Binding a gamma carbonic anhydrase family protein with a nanobody

The starting design was a 121-residue nanobody, with all three CDR loops resting against strands and loops of its target, a gamma carbonic anhydrase family protein. The structures and outcomes described here were computed from predicted interfaces rather than measured.

Target sequence: MNAPLILPFGGKTPRIHDSAFVAPGCVIIGDVEIGPQASIWYNCILRADINHIRLGARSNIQDGSVIHVETDYGDGGHPAIIGDDVLIGHMALVHGCTLQDRAFVGMGAIVMDGCVIEGDAMLAAGAMLTPGKRMPSGQLWSGRPAKYMRDLSETDILGMQRGVKGYVHEAGLHAAALKAVAERP

Starting nanobody: QVQLVESGGGLVQAGDSLRLSCAASGLTSSIFYMGWFRQAPGREREFVASISWSGGGTYGTDSVKGRFAISRDNAKNTMYLQMNSLKPEDTAVYYCAATTRVFRDSPYDYWGQGTQVTVSS

Folding the sequences together gives this model.
Amino acid sequence: MNAPLILPFGGKTPRIHDSAFVAPGCVIIGDVEIGPQASIWYNCILRADINHIRLGARSNIQDGSVIHVETDYGDGGHPAIIGDDVLIGHMALVHGCTLQDRAFVGMGAIVMDGCVIEGDAMLAAGAMLTPGKRMPSGQLWSGRPAKYMRDLSETDILGMQRGVKGYVHEAGLHAAALKAVAERP
Amino acid sequence: QVQLVESGGGLVQAGDSLRLSCAASGLTSSIFYMGWFRQAPGREREFVASISWSGGGTYGTDSVKGRFAISRDNAKNTMYLQMNSLKPEDTAVYYCAATTRVFRDSPYDYWGQGTQVTVSS
């Protein structure tokens, strides 16, 4: 079982809240902060070597996803700022962008530099949000390149919230299961 | 650097309302959370409420839940605290604060000078 690789870089050490879950196979490098009850699932890469990554409370980054950033040349560059209660689906690429509280990134989606996904907005599975785009709250965008598809219903938004809560719960179960395996003779 | 300036404090009667403002300036794009703290005479500074700077999600302590509402105006880089149904125990100096950290209840990086709120019986 491959313990998470947590590396300092450029004088910055990842800071991970004690209540966060980081699964085996993860690589977390440099100026990364991971908030309470957040979860980083199996084989994720968070590389904050040339700018910073911030992941808020109860947010999840699902299996095989990659978070990277764009250089700060004094104007801020493009860090990755991921708010509270965000869901990032399996094998997503999240690069130098802002995901506001309760944003939803579907599995296999790509979010490029300078993008903003507002709270309660959803990027569909497999979609590609091209540089500098802003998705307004309450909208579903899809496609490659991603475009407005429709408004999200109250049921959709509640379902997104249940998904986030489900991952907080599942992280606790996985942490317990991994601890039990590690303690076996 | 980030600079924070509070306003809106004053003397009010129990049951009244006040609205505090905190204007942020400088490198505000680096802020993750902003919050209100208060300190009554002879007591430790305590957390009141916070808001996600980019996402607008809000969090408040139990003692003010339902009575205080935190909000922001993105265009003005200003955070607000609407305080309703004020009680004498709400009397304190209210400070706004900002952090670039994801730890809402840990030490904040930037602080205002404070604004006095006094609630008389």

Numbering runs sequentially along each chain and follows no antibody scheme. In CDR1, the binder's F32 lay against the target's R54, G56 and I81 to G83, while its Y33 hydrogen-bonded to the target's D84. CDR2 met the target's Q100 and D101. In CDR3, V102 sat against the target's E33 to G35, R54 and L55, and R101 and R104 formed salt bridges with the target's E33 and D84, respectively. Each variant was made from the best design so far, called the working design, and compared with it. Replacements always refer to binder residues.

1. The first variant was F103S/P107E, in CDR3. F103 had rested on the target's R15, H17 and E33, while P107 had no steady contact. With both replacements applied, predicted binding was enhanced, and the variant became the working design. S103 made no lasting contact, but E107 formed a salt bridge with the target's R15. That charge pair may have outweighed the lost aromatic packing, although neither replacement was tested alone.

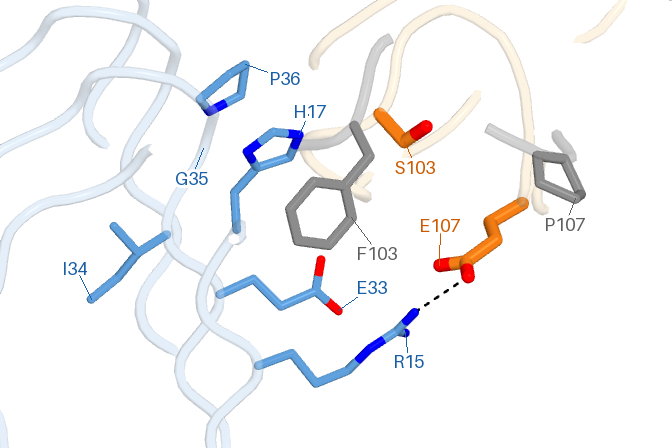
F103S/P107E near the target's R15, H17 and E33, with old side chains in gray, new ones in orange and target residues in blue. Here and below, any dashes link polar atoms that lie close in one sampled model; the text counts only contacts that most of the models share.

2. G57R/T100R put arginines into CDR2 and CDR3. In the working design, G57 had no steady contact and T100 only grazed the target's R54. The modelled complex was likely much looser, and the variant was dropped. R100 made a backbone hydrogen bond to the target's R54, and R57 formed a salt bridge with the target's D85 but also approached its R58. Repulsion between these neighbouring arginines may have offset the new bridge, though either replacement could have caused the loss.

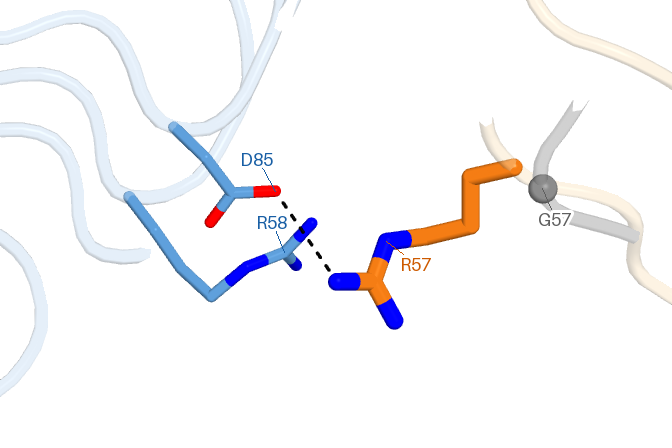
G57R with the target's R58 and D85.

3. R101H/R104W removed two arginines from CDR3. R101 had formed a salt bridge with the target's E33 while lying close to the like charges of its R15 and R54; R104 now only brushed the target's D84. Computationally, this binder bound more favorably, and both replacements were carried forward. H101 hydrogen-bonded to the target's R15 and E33 and still packed against the latter, while W104 lightly touched the target's P36. In CDR2, the binder's Y59 gained hydrogen bonds to the target's R58 and D84. Shedding positive charge near an arginine-rich surface plausibly helped, but the credit could not be divided.

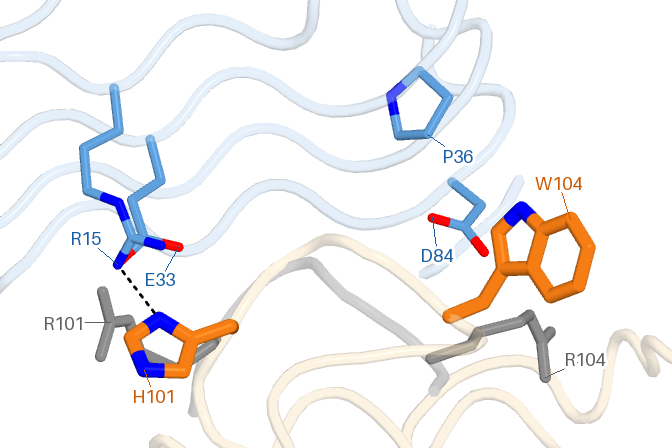
R101H/R104W with the target's R15, E33, P36 and D84.

4. G57S added a small side chain in CDR2, where glycine had only skimmed the target's D101. The result was a predicted affinity gain, and this became the working design. S57 packed against the target's D84 and hydrogen-bonded to it, and the backbone of the binder's G56 bonded to the target's D101 and R102. The binder's F32 lost some packing, and its S54 lost a backbone partner. A short hydroxyl side chain apparently suited the aspartate and may have helped seat the loop.

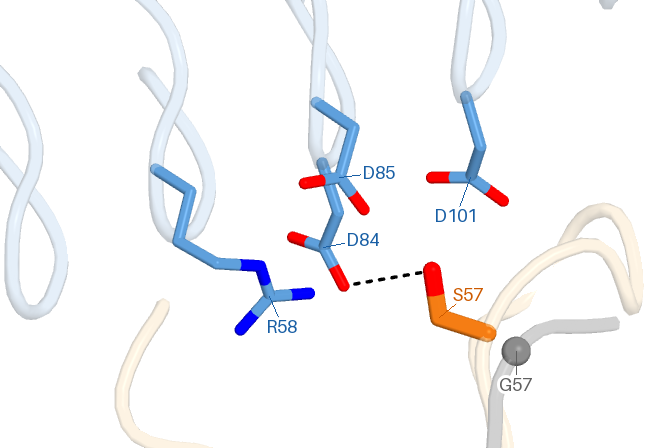
G57S among the target's R58, D84, D85 and D101.

5. Y33D/Y59M replaced tyrosines in CDR1 and CDR2. Both had hydrogen-bonded to the target's D84, and Y59 had also bonded to and packed against the target's R58. Predicted binding was greatly reduced, and the variant was discarded. No reliable pose emerged, so new contacts could not be read. Losing both hydroxyls and putting a negative charge near an aspartate would be expected to hurt.

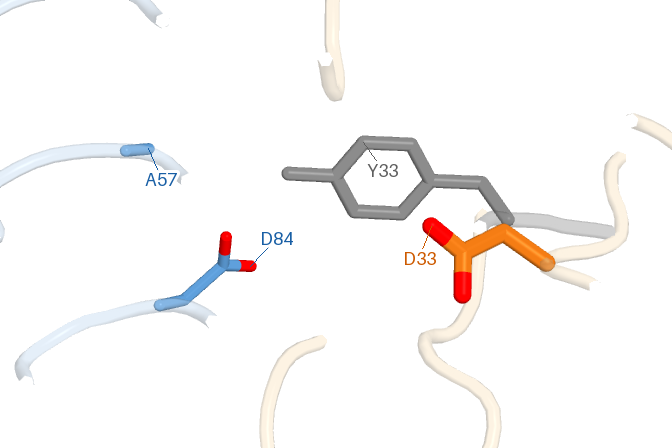
Y33D laid onto the earlier design's pose, with the target's A57 and D84.

6. Y59F removed only the hydroxyl from the tyrosine that bonded to the target's R58 and D84. The predicted complex was looser, so tyrosine stayed. F59 made just glancing contact with the target's A57, R58 and D84, and new packing of the binder's W104 on the target's P36 did not compensate. This single replacement suggested that the hydroxyl mattered, perhaps also by holding the ring against the arginine.

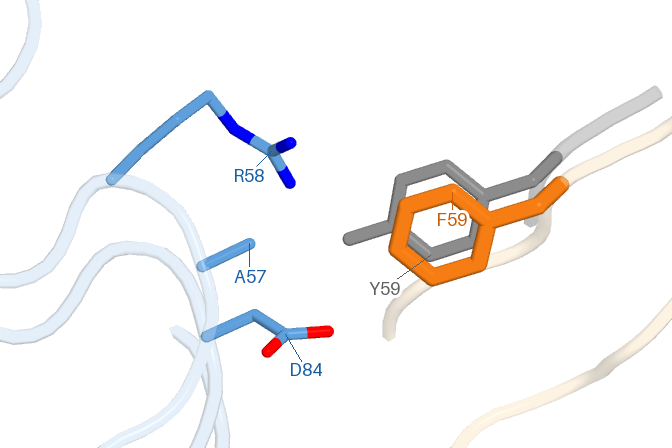
Y59F beside the target's A57, R58 and D84.

7. S57I put a branched hydrocarbon in place of the serine bonded to the target's D84. In the calculation, it bound far less favorably than the working design and was set aside. The binder could not be placed with confidence. Isoleucine cannot hydrogen-bond through its side chain and probably fitted poorly among these charged residues.

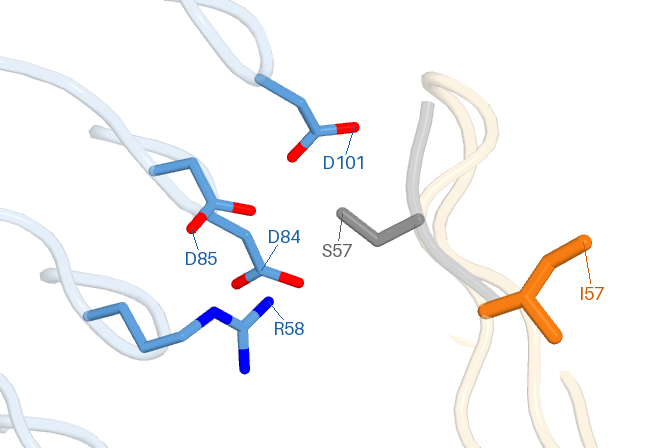
S57I laid onto the earlier design's pose, near the target's R58, D84, D85 and D101.

8. T100V exchanged a hydroxyl for a methyl group in CDR3, where threonine had only grazed the target's R54. It gave a predicted affinity loss and was not kept. V100 lightly touched the target's E33 and R54. More changed in CDR2: S57 switched its hydrogen bonding from the target's D84 to its D101, and the binder's G56 lost its backbone bonds. The local contacts did not explain the loss; threonine may have supported the loop arrangement indirectly.

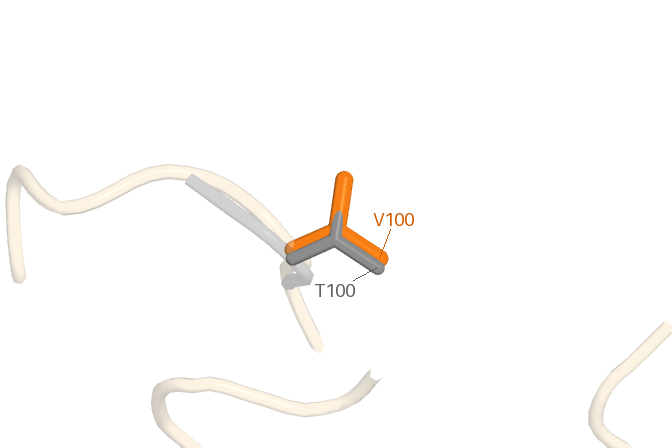
T100V, with no target residue close enough to be drawn.

9. S57F tested an aromatic ring in place of serine's hydrogen bond and packing with the target's D84. With it applied, modelled binding was sharply reduced, and serine was retained. F57 packed against the target's D84, D85, D101 and R102, but made no hydrogen bond. Covering charged groups with a nonpolar ring probably cost more than the broader contact returned.

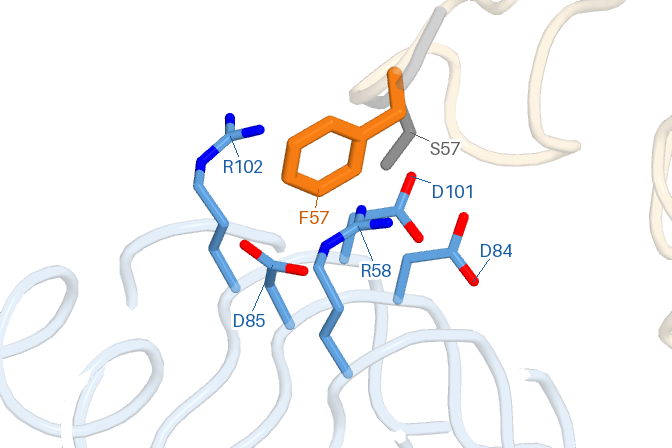
S57F among the target's R58, D84, D85, D101 and R102.

10. Y33N/E107D shortened two side chains. Y33 had bonded to and packed against the target's D84, and E107 had paired with the target's R15. The predicted complex was much looser, and neither replacement was kept. Both new residues lacked steady contacts, and the pose shifted: the binder's S30 met the target's H52, while F32 lost packing and the binder's S52 lost its bond to the target's D101. The shorter side chains probably could not reach the old partners, though their separate effects were unknown.

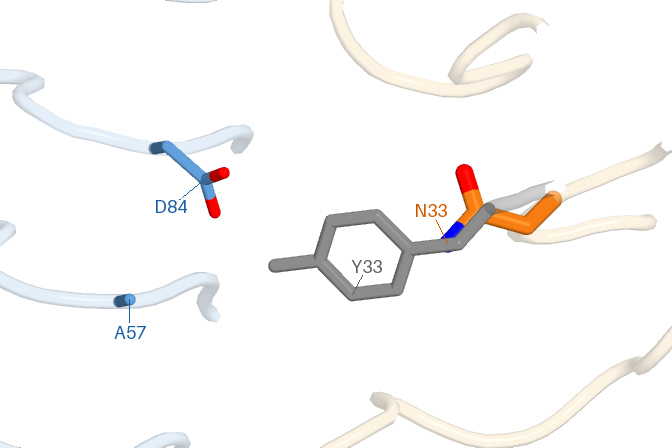
Y33N with the target's A57 and D84.

11. Y33E/S57R introduced opposite charges at two positions that had both hydrogen-bonded to the target's D84. Computationally, this binder compared very unfavorably with the working design and was dropped. It had no trustworthy pose. The glutamate may have been repelled by the target's D84, and the arginine by the target's R58, as suspected in variant 2.

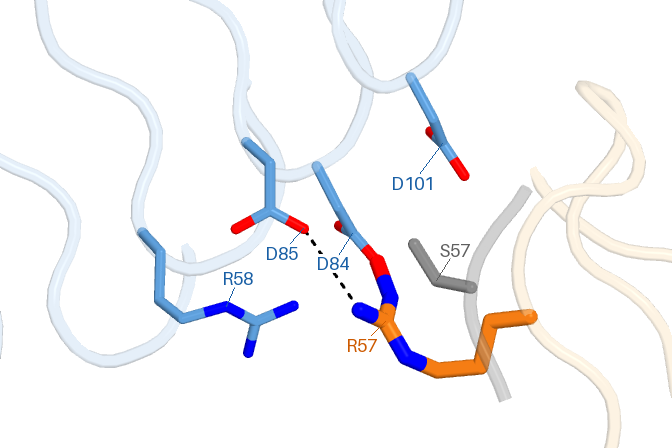
S57R near the target's R58, D84, D85 and D101.

12. Y33F/T100P removed the hydroxyl from the tyrosine bonded to the target's D84 and put proline where threonine had brushed the target's R54. The outcome was a large predicted affinity loss, leaving the working design unchanged. F33 now scarcely met the target's D84, P100 only skimmed the target's E33 and R54, and the binder's F32 left the target's I81. The missing hydrogen bond, a constrained CDR3 backbone, or both could have been responsible.

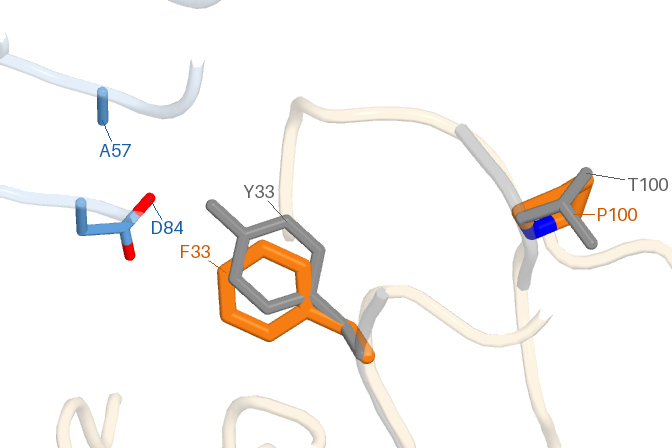
Y33F/T100P, shown with the target's A57 and D84.

13. S57W placed the largest side chain where serine had bonded to the target's D84. Predicted binding was reduced, and the variant was not adopted. W57 hydrogen-bonded to the target's D85 instead. The loss was milder than with isoleucine or phenylalanine, so size alone could not explain this position's preferences. The indole's ability to donate a hydrogen bond may have partly compensated.

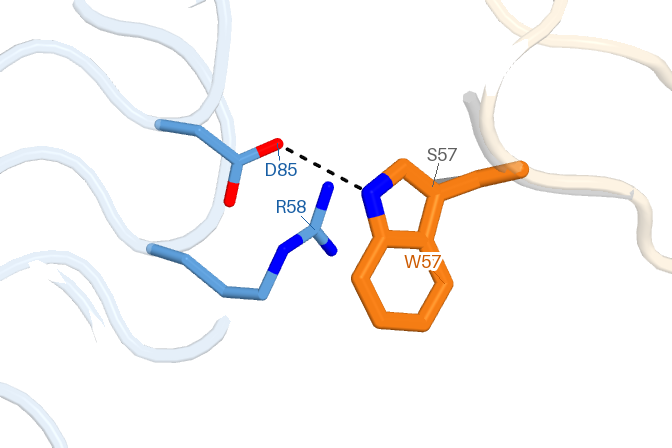
S57W with the target's R58 and D85, the old binder laid onto the new pose.

14. F32S/Y59F altered the phenylalanine lying on the target's R54, G56 and I81, along with the tyrosine bonded to the target's R58 and D84. The modelled complex was far looser, and the variant was discarded. Neither new residue held a steady contact, and the binder's Y33 and S57 each lost an interaction with the target's D84. Since Y59F alone had cost less, losing the ring at position 32 probably added to the damage.

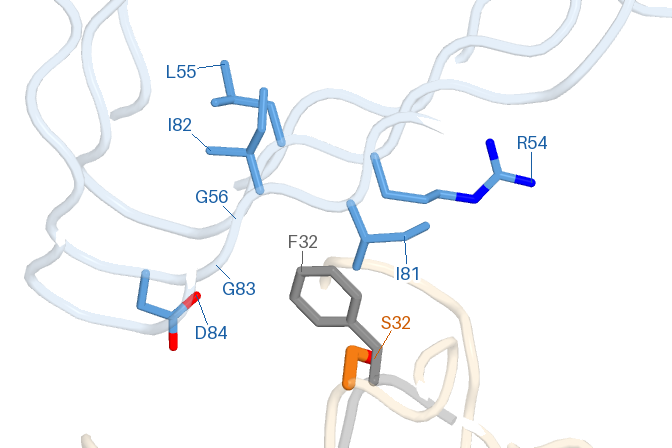
F32S near the target's R54, G56, I81 and neighbouring residues.

15. F32Y/Y33P changed adjacent CDR1 residues. F32 had rested on the target's R54, G56 and I81, and Y33 had bonded to the target's D84. This binder was computed to bind much less favorably and was not kept. No dependable pose was found. Proline removed the tyrosine's hydroxyl and may have distorted the loop, so the variant said little about tyrosine at position 32 by itself.

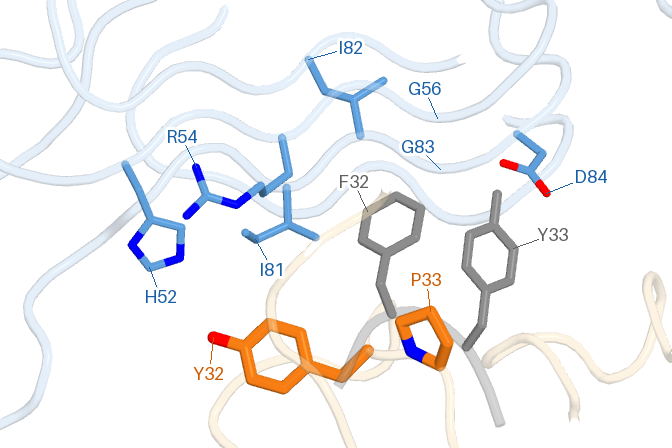
F32Y/Y33P near the target's R54, G56, I81 and D84.

The best design overall was variant 4, carrying G57S/R101H/F103S/R104W/P107E. Its interface was modelled with confidence, and it was predicted to bind far better than the starting design.

Final nanobody: QVQLVESGGGLVQAGDSLRLSCAASGLTSSIFYMGWFRQAPGREREFVASISWSGGSTYGTDSVKGRFAISRDNAKNTMYLQMNSLKPEDTAVYYCAATTHVSWDSEYDYWGQGTQVTVSS

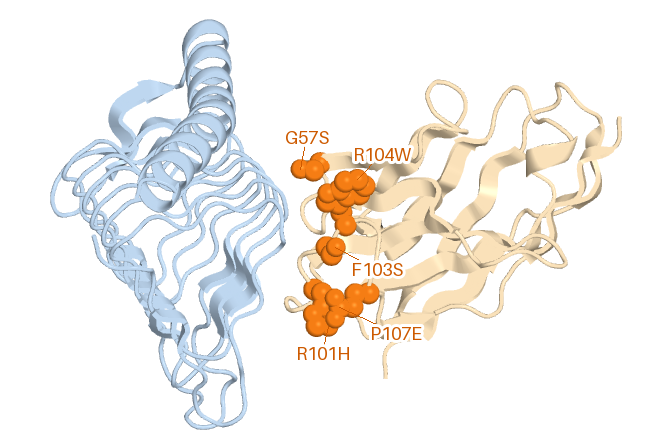
The final complex, with the target in pale blue, the binder in pale orange and side chains that differ from the start as orange spheres.

For this target, the predictions favored uncharged hydrogen-bond donors around its D84: tyrosine at binder positions 33 and 59 and serine at 57. The evidence was most direct at 57 and 59, since position 33 never changed alone. The binder's F32 supplied aromatic packing on the target's R54, G56 and I81, while V102, never varied, lay against the target's E33 to G35. The binder's S52, S54 and G56 held the target's D101. In CDR3, the favored design had histidine at 101, bonded to the target's R15 and E33, a glutamate at 107 long enough to reach that arginine, and threonine at 100.

The predictions argued against nonpolar or bulky residues at binder position 57 and against removing the hydroxyl at 59. More tentatively, they disfavored shrinking F32, replacing Y33, shortening E107, and placing like charges beside the target's arginines or its D84.